Fitting a nanobody to a dodder ubiquitin-like domain

An exposed phenylalanine sat in the middle of the binding site on this target, a ubiquitin-like domain-containing protein from Cuscuta sect. Cleistogrammica. Around it lay more nonpolar side chains, stretches of accessible backbone and a pair of glutamates. The binder was a nanobody of 122 residues, with three binding loops, CDR1 to CDR3, on a supporting framework.

Target sequence: MMMMMMMVAVEILTGRWFNVLLGDGATVLDLKKEICVQDKQLPRDRLVLVMDGGGEEQCLMSDDGALLADYGVGDGSHVYLFFTLPPSATSHC

Starting nanobody: QVQLQESGGGLVQAGGSLRLSCAASGNIFIILSSGWYRQAPGKEREFVASIEWSGITFYADSVKGRFTISRDNAKNTVYLQMNSLKPEDTAVYYCAVWGILASNPGRVRQYWGQGTQVTVSS

The predicted pose of the binder on its target:
């Protein structure tokens, strides 16, 4: 079976954004890792991803092990990126 | 109910300074980001500055070096210190907060203030 790819737009609220290419079976953790590939200075354990569903409330993507598809993320999806306090301040990208 | 109250706007001469404040009230469990946007007549709302939960700050290129965002966590208040103001900074400034309520911790909502006018005369 051919693996399908999806392009996800990741936006920091400055209006700066970039595209991330992932397999359609990728997890939330895979997306975080790919964000860190594009910007090595970002602390992976501090990234907070929020699915832009277009509605009034947006979905917090809190389960790193979950498939992106489980949050409704697919090709052309838009995700917001925020930065939290670390639960442990021991790692960076 | 979450409410944001902006203050500190007004009329100032070019080269002057203003300090905007945004006080958040209500039952917000976590504030992911607090920030300022502005909208001049006939233009789209544009990003000015934000401070993230982590303390990381972001600025629009047009205000870098002139504006400083800060917060007082004890007061649930975010500030925008605006120095070296230019007529191009004239706009309604809106406070915005991305928050999570304890009653719905899987969801994030964006809250907006009503805006405060900043007018910079030449």
């Amino acid at each position: 079976m051919m693996m399908m790819m999806m392009m996800v737009a990741v936006e920091i609220l400055t209006g700066r954004w970039f595209n991330v290419l992932l397999g359609d079976g990728a997890t939330v953790l895979d997306l975080k890792k790919e964000i860190c590939v594009q910007d090595k200075q970002l602390p992976r354990d501090r990234l907070v991803l929020v699915m832009d569903g277009g509605g009034e409330e947006q979905c917090l993507m809190s389960d790193d092990g979950a498939l992106l598809a489980d949050y409704g993320v697919g090709d052309g999806s838009h995700v917001y990126l925020f930065f939290t306090l670390p639960p442990s301040a021991t790692s960076h990208c | 109910q979450v409410q944001l109250q902006e203050s500190g706007g007004g009329l100032v001469q070019a080269g002057g300074s203003l300090r905007l404040s945004c006080a958040a009230s209500g039952n917000i469990f976590i504030i992911l980001s607090s920030g300022w946007y502005r909208q001049a007549p006939g233009k789209e709302r544009e990003f000015v500055a934000s401070i993230e939960w982590s303390g990381i700050t972001f600025y629009a290129d047009s205000v870098k070096g002139r504006f400083t965002i800060s917060r007082d966590n004890a007061k649930n208040t975010v500030y925008l210190q605006m120095n070296s103001l230019k007529p191009e900074d004239t706009a309604v400034y809106y406070c915005a907060v991305w928050g999570i309520l304890a009653s719905n911790p899987g969801r994030v909502r964006q809250y907006w203030g009503q805006g405060t006018q900043v007018t910079v005369s030449s």

All structures here were modeled, and every effect on binding is an estimate that no experiment has tested. Each mutant was made from, and compared with, the best design so far, called the reference. Edits were always to the nanobody, and numbering runs sequentially along each chain, with no antibody scheme.

The first mutant, Leu32→Ile + Ser33→Val, changed neighbors in CDR1. Both had rested on that central phenylalanine, the target's Phe82, and the leucine also touched target Val48. Predicted affinity fell sharply, and the nanobody could no longer be placed reliably. Both new side chains branch next to the backbone, which may have crowded the loop, though neither could be blamed alone.

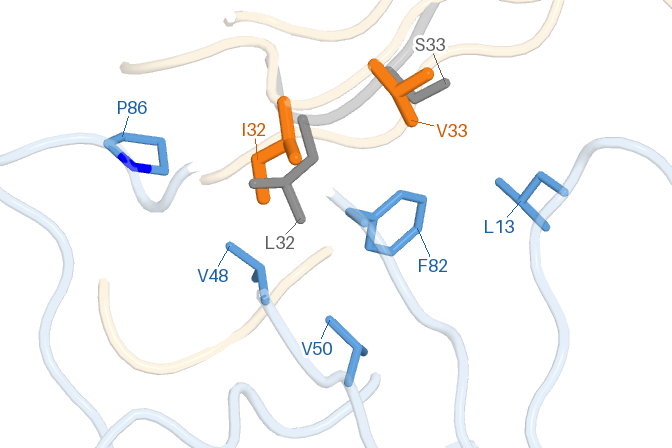
Leu32→Ile + Ser33→Val, with old side chains in gray, new ones in orange, and target residues including Val48 and Phe82 in blue. Only one of the repeated predictions is pictured each time, with dashes for its possible hydrogen bonds; only those that persist from model to model count as bonds in the text.

Pro105→Leu replaced a CDR3 proline that only grazed target Leu60. Predicted affinity rose, and this mutant became the reference. The leucine made no closer contact, but nanobody Leu101 now lay against target Glu57, while nanobody Trp53 lost its backbone hydrogen bond to target Phe83. Removing the rigid proline may have let CDR3 settle more comfortably.

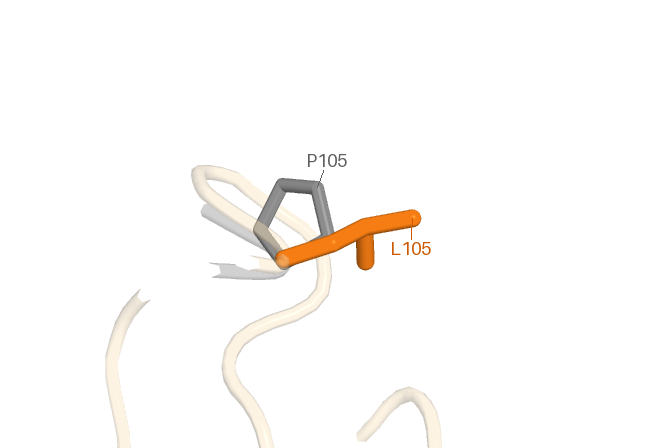
Pro105→Leu, with no target residue near enough to be drawn.

In Trp53→Asp + Gln110→Arg, the CDR2 tryptophan had leaned on target Thr84 and Leu85, and the CDR3 glutamine had brushed target Glu56. The pair brought a rise in predicted affinity and was carried forward. Asp53 stayed against Thr84, restored the backbone bond to target Phe83 and hydrogen-bonded to the backbone of Leu85. A small polar residue may have suited this edge of the site. Arg110 still hardly reached Glu56, though their opposite charges could also have helped.

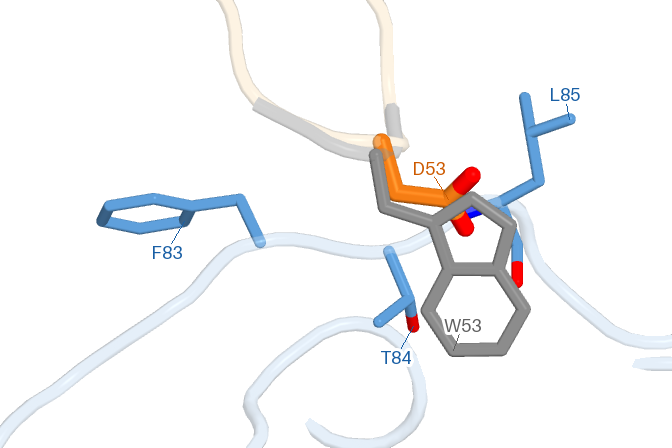
Trp53→Asp beside target Phe83, Thr84 and Leu85.

Glu52→Arg + Ser54→Arg altered the CDR2 residues on either side. Each had touched target Phe83 and hydrogen-bonded to its backbone, and the serine also met target Thr84. A steep fall in predicted affinity followed, with no dependable bound model. Two long, positive side chains probably could not fit where the chains ran so close.

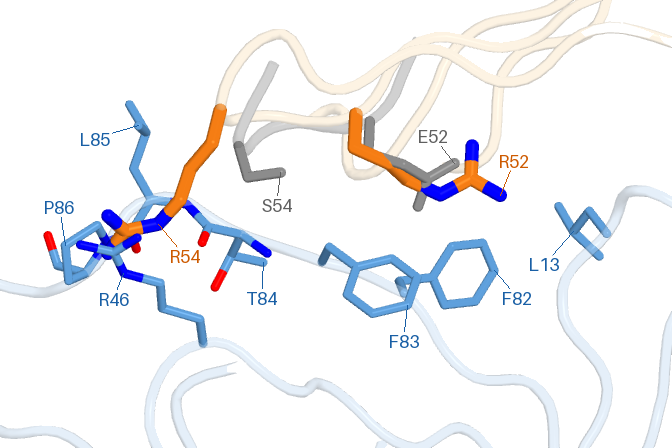
Glu52→Arg + Ser54→Arg laid onto the reference pose, near target Arg46, Phe82, Phe83 and Thr84.

Trp98→Val + Leu101→Phe acted on CDR3, where the tryptophan spanned target Leu13, Tyr80 and Phe82 and the leucine met target Glu57. Predicted affinity fell a long way. Val98 reached only Phe82, Phe101 kept the Glu57 contact, and nanobody Ile100 lost a contact with target Leu60. The likeliest cost was the nonpolar surface that valine left uncovered, although the edits were not separated.

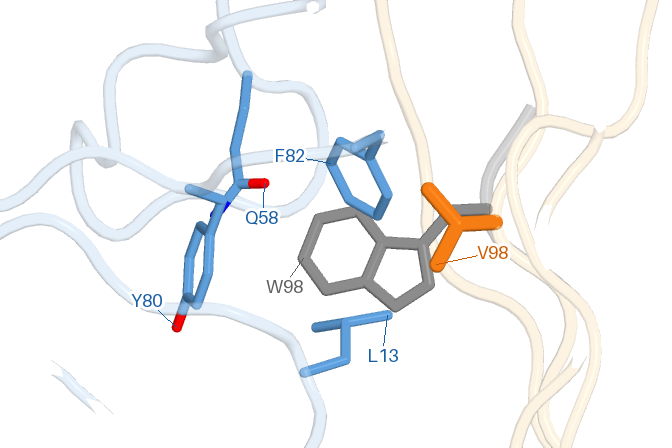
Trp98→Val with target Leu13, Gln58, Tyr80 and Phe82.

Phe58→Tyr added a hydroxyl to a CDR2 ring that nestled among target Ile12, Thr14 and Phe83. Here predicted affinity fell. The tyrosine lost touch with Phe83, even as nanobody Glu52 gained contact with target Phe82 and nanobody Ser54 added a hydrogen bond. The ring may have shifted to accommodate its polar tip.

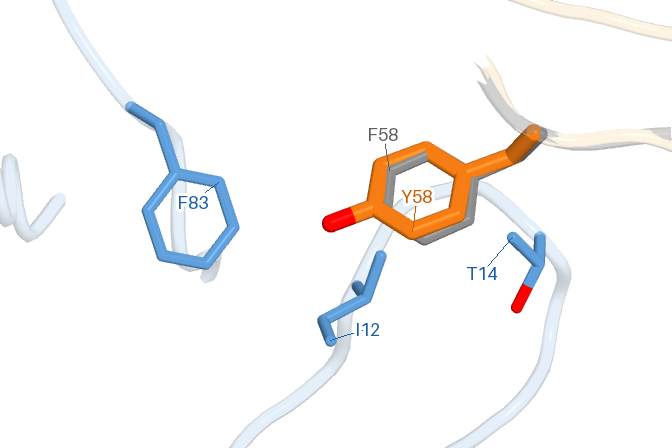
Phe58→Tyr among target Ile12, Thr14 and Phe83.

Trp98→Leu changed only the tryptophan lying across target Leu13, Tyr80 and Phe82. The fall in predicted affinity was large, and the binding position became uncertain. Being nonpolar was apparently not enough, and this patch seemed to need the broad, flat ring.

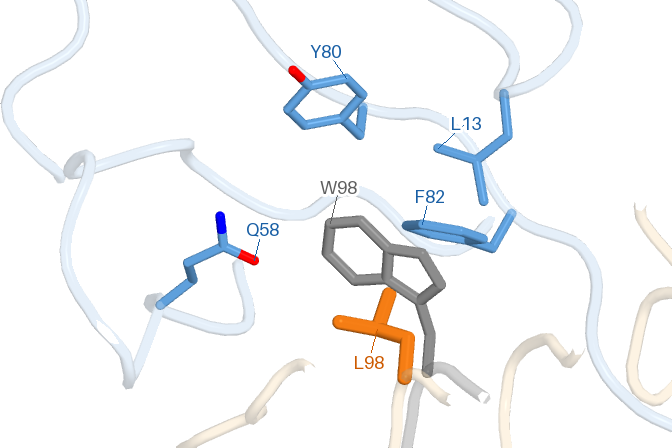
Trp98→Leu facing target Leu13, Gln58, Tyr80 and Phe82.

Ser33→Leu + Gly106→Ile enlarged the serine beside target Phe82 and a CDR3 glycine whose backbone hydrogen-bonded to that of target Leu60. Predicted affinity fell heavily. Both contacts survived, and nanobody Glu52 reached Phe82, but nanobody Leu101 left target Glu57 and nanobody Arg109 lost its salt bridge to target Glu56. Glycine allows backbone angles that isoleucine resists, so CDR3 may have been distorted, though the leucine could have contributed.

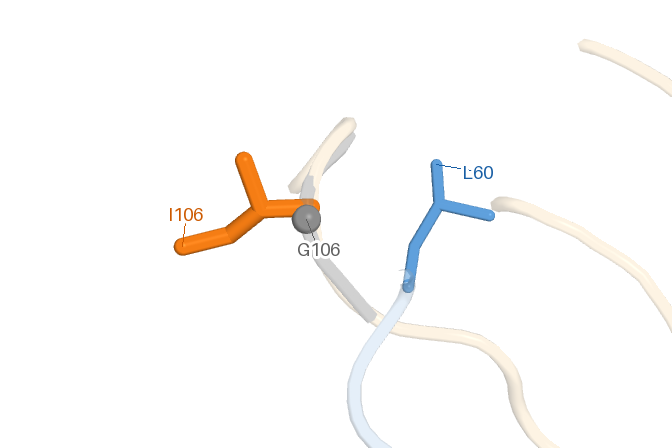
Gly106→Ile next to target Leu60.

Gly106→Leu + Arg107→Asn changed the same glycine along with an arginine that skimmed target Glu57, Gln58 and Leu60. The result was a fall in predicted affinity. The backbone bond to Leu60 held and Asn107 hydrogen-bonded to Glu57, yet nanobody Ile100 and Leu101 lost their contacts. Bulk in place of the glycine may again have disturbed the wider loop.

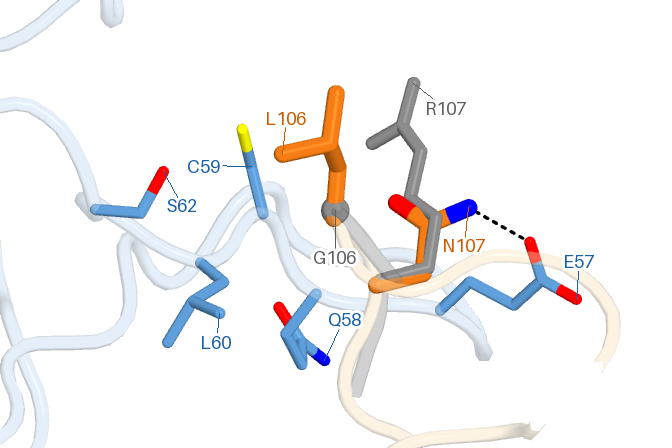
Gly106→Leu + Arg107→Asn along target Glu57, Gln58, Cys59 and Leu60.

Ser103→Tyr replaced a CDR3 serine that had no lasting contact with the target. Predicted affinity stayed about level, and the edit was not kept. The tyrosine did hydrogen-bond to target Glu57, but an exposed bond competes with water and may have added little.

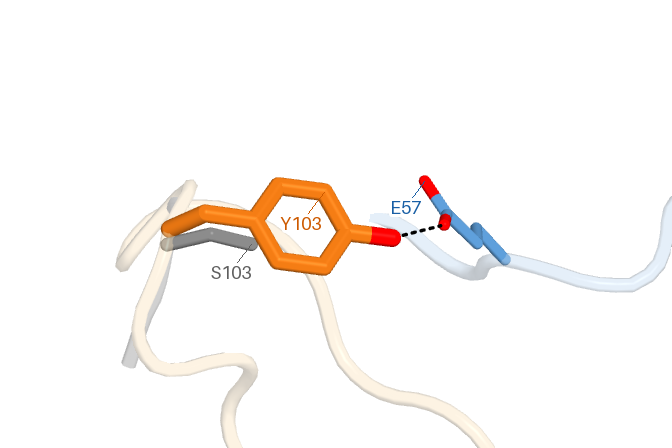
Ser103→Tyr and target Glu57.

Asp53→Gly + Arg110→Ser trimmed the aspartate lying along target Phe83 to Leu85 and the arginine near target Glu56. With these edits, predicted affinity fell. Gly53 retained only the backbone bond to Phe83, and Ser110 made no consistent contact. Lost packing on target Thr84, a looser CDR2 or the missing positive charge could each have been responsible.

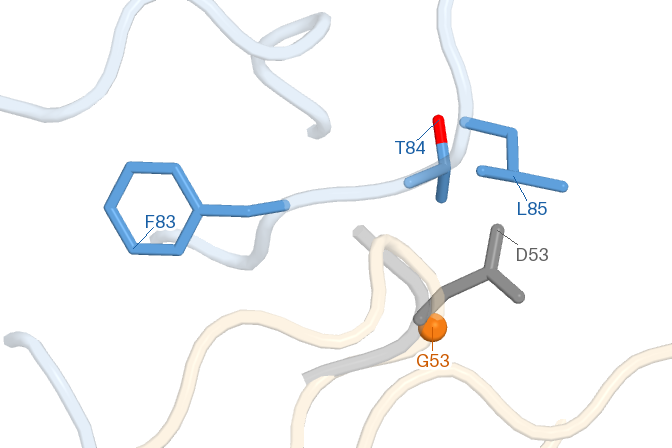
Asp53→Gly beside target Phe83, Thr84 and Leu85.

Ser33→Arg + Val108→Pro involved the serine on target Phe82 and a CDR3 valine that sat against target Val50 and Leu60 while pairing its backbone with target Gln58. Predicted affinity fell steeply, and no convincing complex emerged. Proline has no backbone NH to donate and could have broken that pairing, while arginine brought a charge to a nonpolar patch.

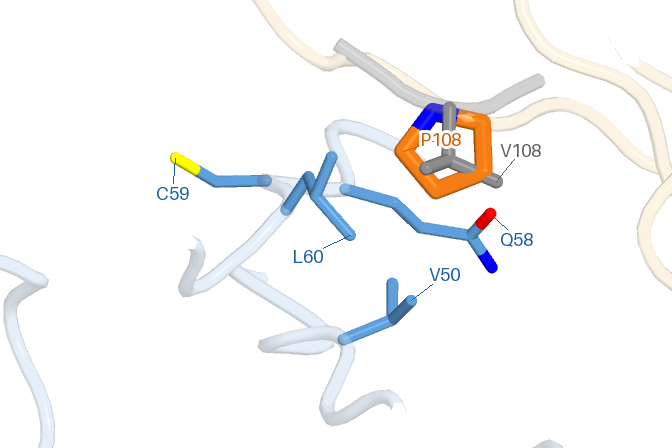
Val108→Pro with target Val50, Gln58, Cys59 and Leu60.

Arg109→His exchanged the CDR3 arginine that formed a salt bridge with target Glu56 and lay against target Glu57. Predicted affinity fell. Histidine kept the Glu57 contact but not the bridge, and nanobody Ile100 and Leu101 also came away from the target. Shorter and mostly uncharged, it was probably a poorer partner for the glutamates.

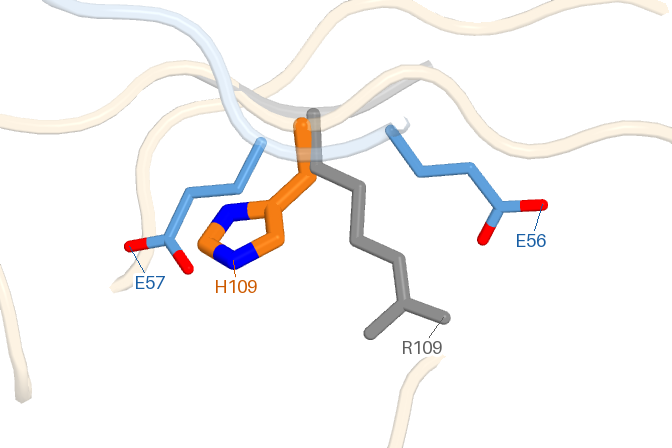
Arg109→His near target Glu56 and Glu57.

Asp53→Glu lengthened the acidic side chain beside target Phe83, Thr84 and Leu85. Predicted affinity was essentially unchanged, so the aspartate stayed. Glutamate held the Phe83 and Thr84 contacts but lost the hydrogen bond to Leu85, suggesting that this bond mattered little.

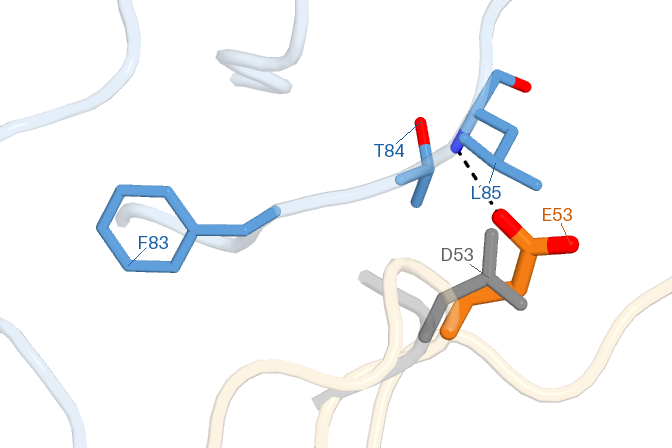
Asp53→Glu alongside target Phe83, Thr84 and Leu85.

Leu32→Asn put a polar residue of similar size where leucine met target Val48 and Phe82. This time predicted affinity fell sharply, leaving no trustworthy pose. An amide is costly to bury without hydrogen-bonding partners, which those greasy side chains could not supply, and that probably explained the loss.

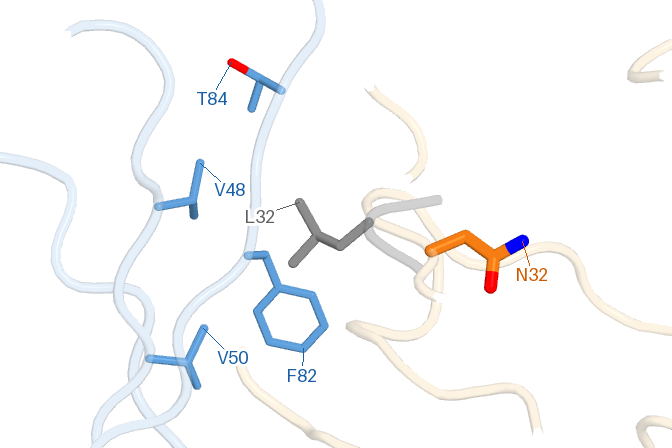
Leu32→Asn with target Val48, Val50, Phe82 and Thr84.

Phe58→Asn swapped the ring among target Ile12, Thr14 and Phe83 for an amide. Predicted affinity fell. Asn58 touched only Thr14, and an added hydrogen bond from nanobody Ser54 did not compensate. As with tyrosine, the Phe83 contact disappeared, hinting that this meeting of rings was valuable.

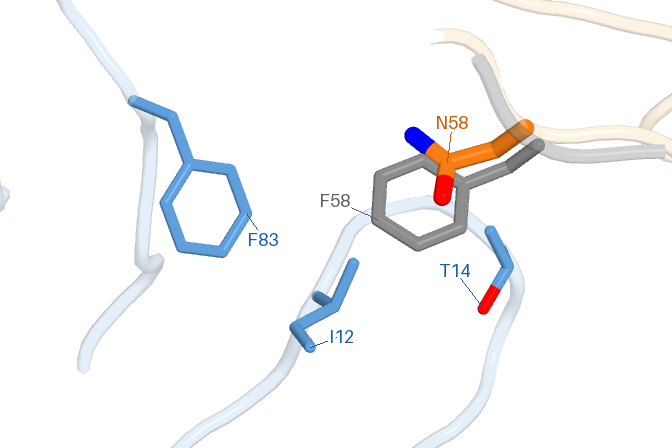
Phe58→Asn among target Ile12, Thr14 and Phe83.

Ile30→Leu + Ser33→Tyr combined a CDR1 position that stood clear of the target with the serine on target Phe82. Predicted affinity rose, and both edits entered the reference. Leu30 still made no regular contact, whereas Tyr33 covered target Leu13 as well as Phe82. A flat ring may have fitted where valine, leucine and arginine had not, but every edit at this position came with a partner, so its own share remained unknown.

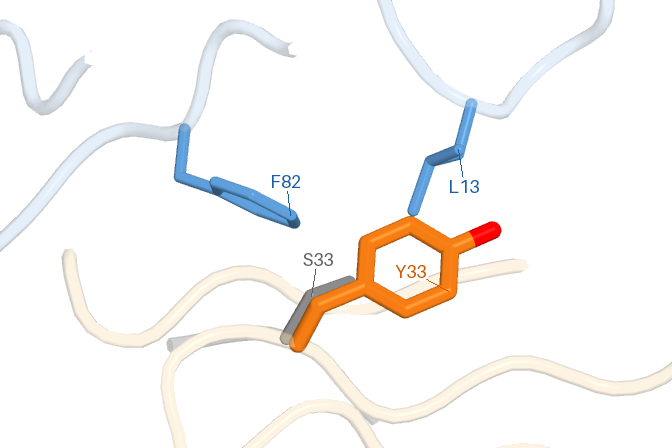
Ser33→Tyr against target Leu13 and Phe82.

Ile100→Leu moved the branch in a CDR3 side chain resting on target Leu60. A fall in predicted affinity followed. The leucine touched the same residue, so the contacts did not explain the difference.

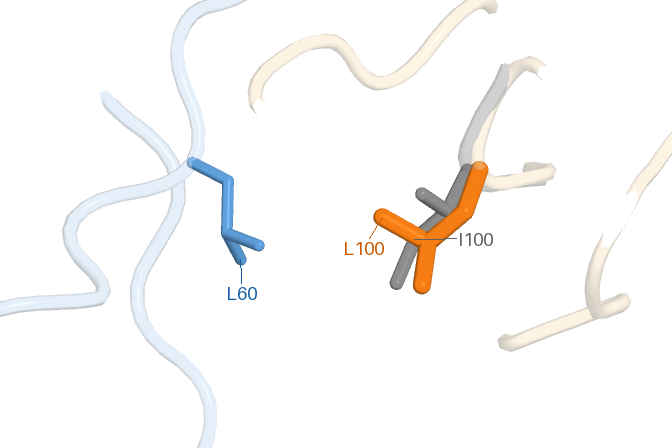
Ile100→Leu next to target Leu60.

Leu32→Asp + Asp53→Phe replaced the leucine on target Val48 and Phe82 and the aspartate along target Phe83 to Leu85. Predicted affinity fell far below that of the reference, and the bound arrangement was unresolved. Burying a charge at nanobody position 32 was a likely cause, given the earlier result with asparagine, though the phenylalanine may have added to it.

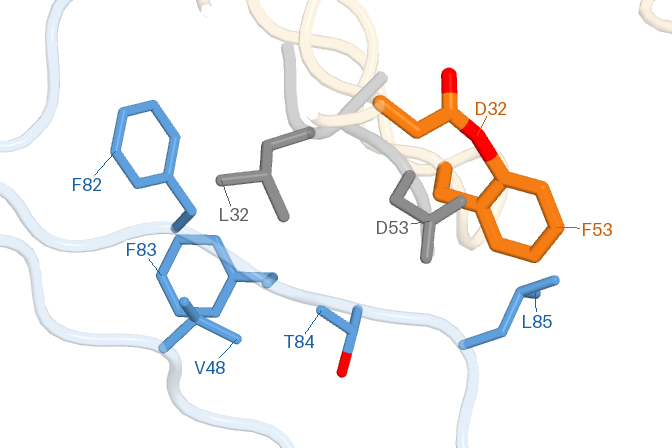
Leu32→Asp + Asp53→Phe laid onto the reference pose, with target Val48 and Phe82 through Leu85.

The best design overall was the Ile30→Leu + Ser33→Tyr mutant, which had inherited Trp53→Asp + Pro105→Leu + Gln110→Arg. Its predicted affinity had risen far above that of the starting nanobody, and its interface was modeled with confidence.

Final nanobody: QVQLQESGGGLVQAGGSLRLSCAASGNIFLILYSGWYRQAPGKEREFVASIEDSGITFYADSVKGRFTISRDNAKNTVYLQMNSLKPEDTAVYYCAVWGILASNLGRVRRYWGQGTQVTVSS

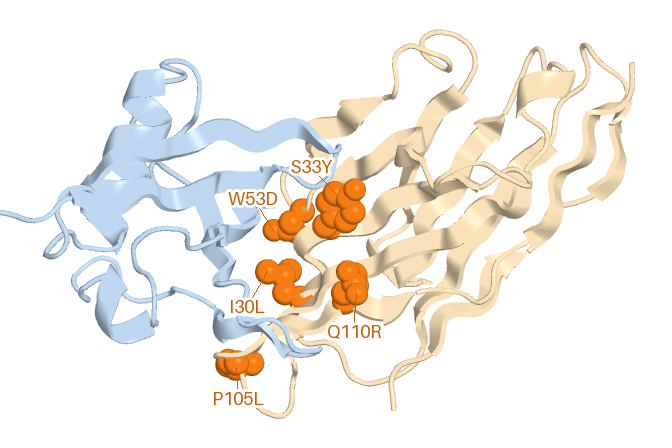
The final complex, with the target in pale blue, the nanobody in pale orange and side chains that differ from the start as orange spheres.

Above all, the predictions favored a binder that covered the nonpolar patch around target Phe82, Leu13 and Val48. That meant leucine at nanobody position 32, a broad tryptophan at 98 and, less certainly, tyrosine at 33. Along target Phe83, they favored a plain phenylalanine ring at nanobody position 58 and a CDR2 hydrogen-bonded to the target backbone, with Glu52, Ser54 and either aspartate or glutamate between them.

In CDR3, the preferred designs paired the backbones of Gly106 and Val108 with target Leu60 and Gln58, and kept nanobody Ile100 on Leu60 and a positive Arg109 opposite target Glu56. Leucine did better than proline at nanobody position 105. The predictions argued against a polar residue at 32, a smaller one at 98 and polar replacements at 58. On the weaker evidence of paired edits, they also argued against arginines at 52 and 54, bulk at 106 and proline at 108. An extra surface hydrogen bond brought no clear predicted benefit, and it did not make up for lost nonpolar packing.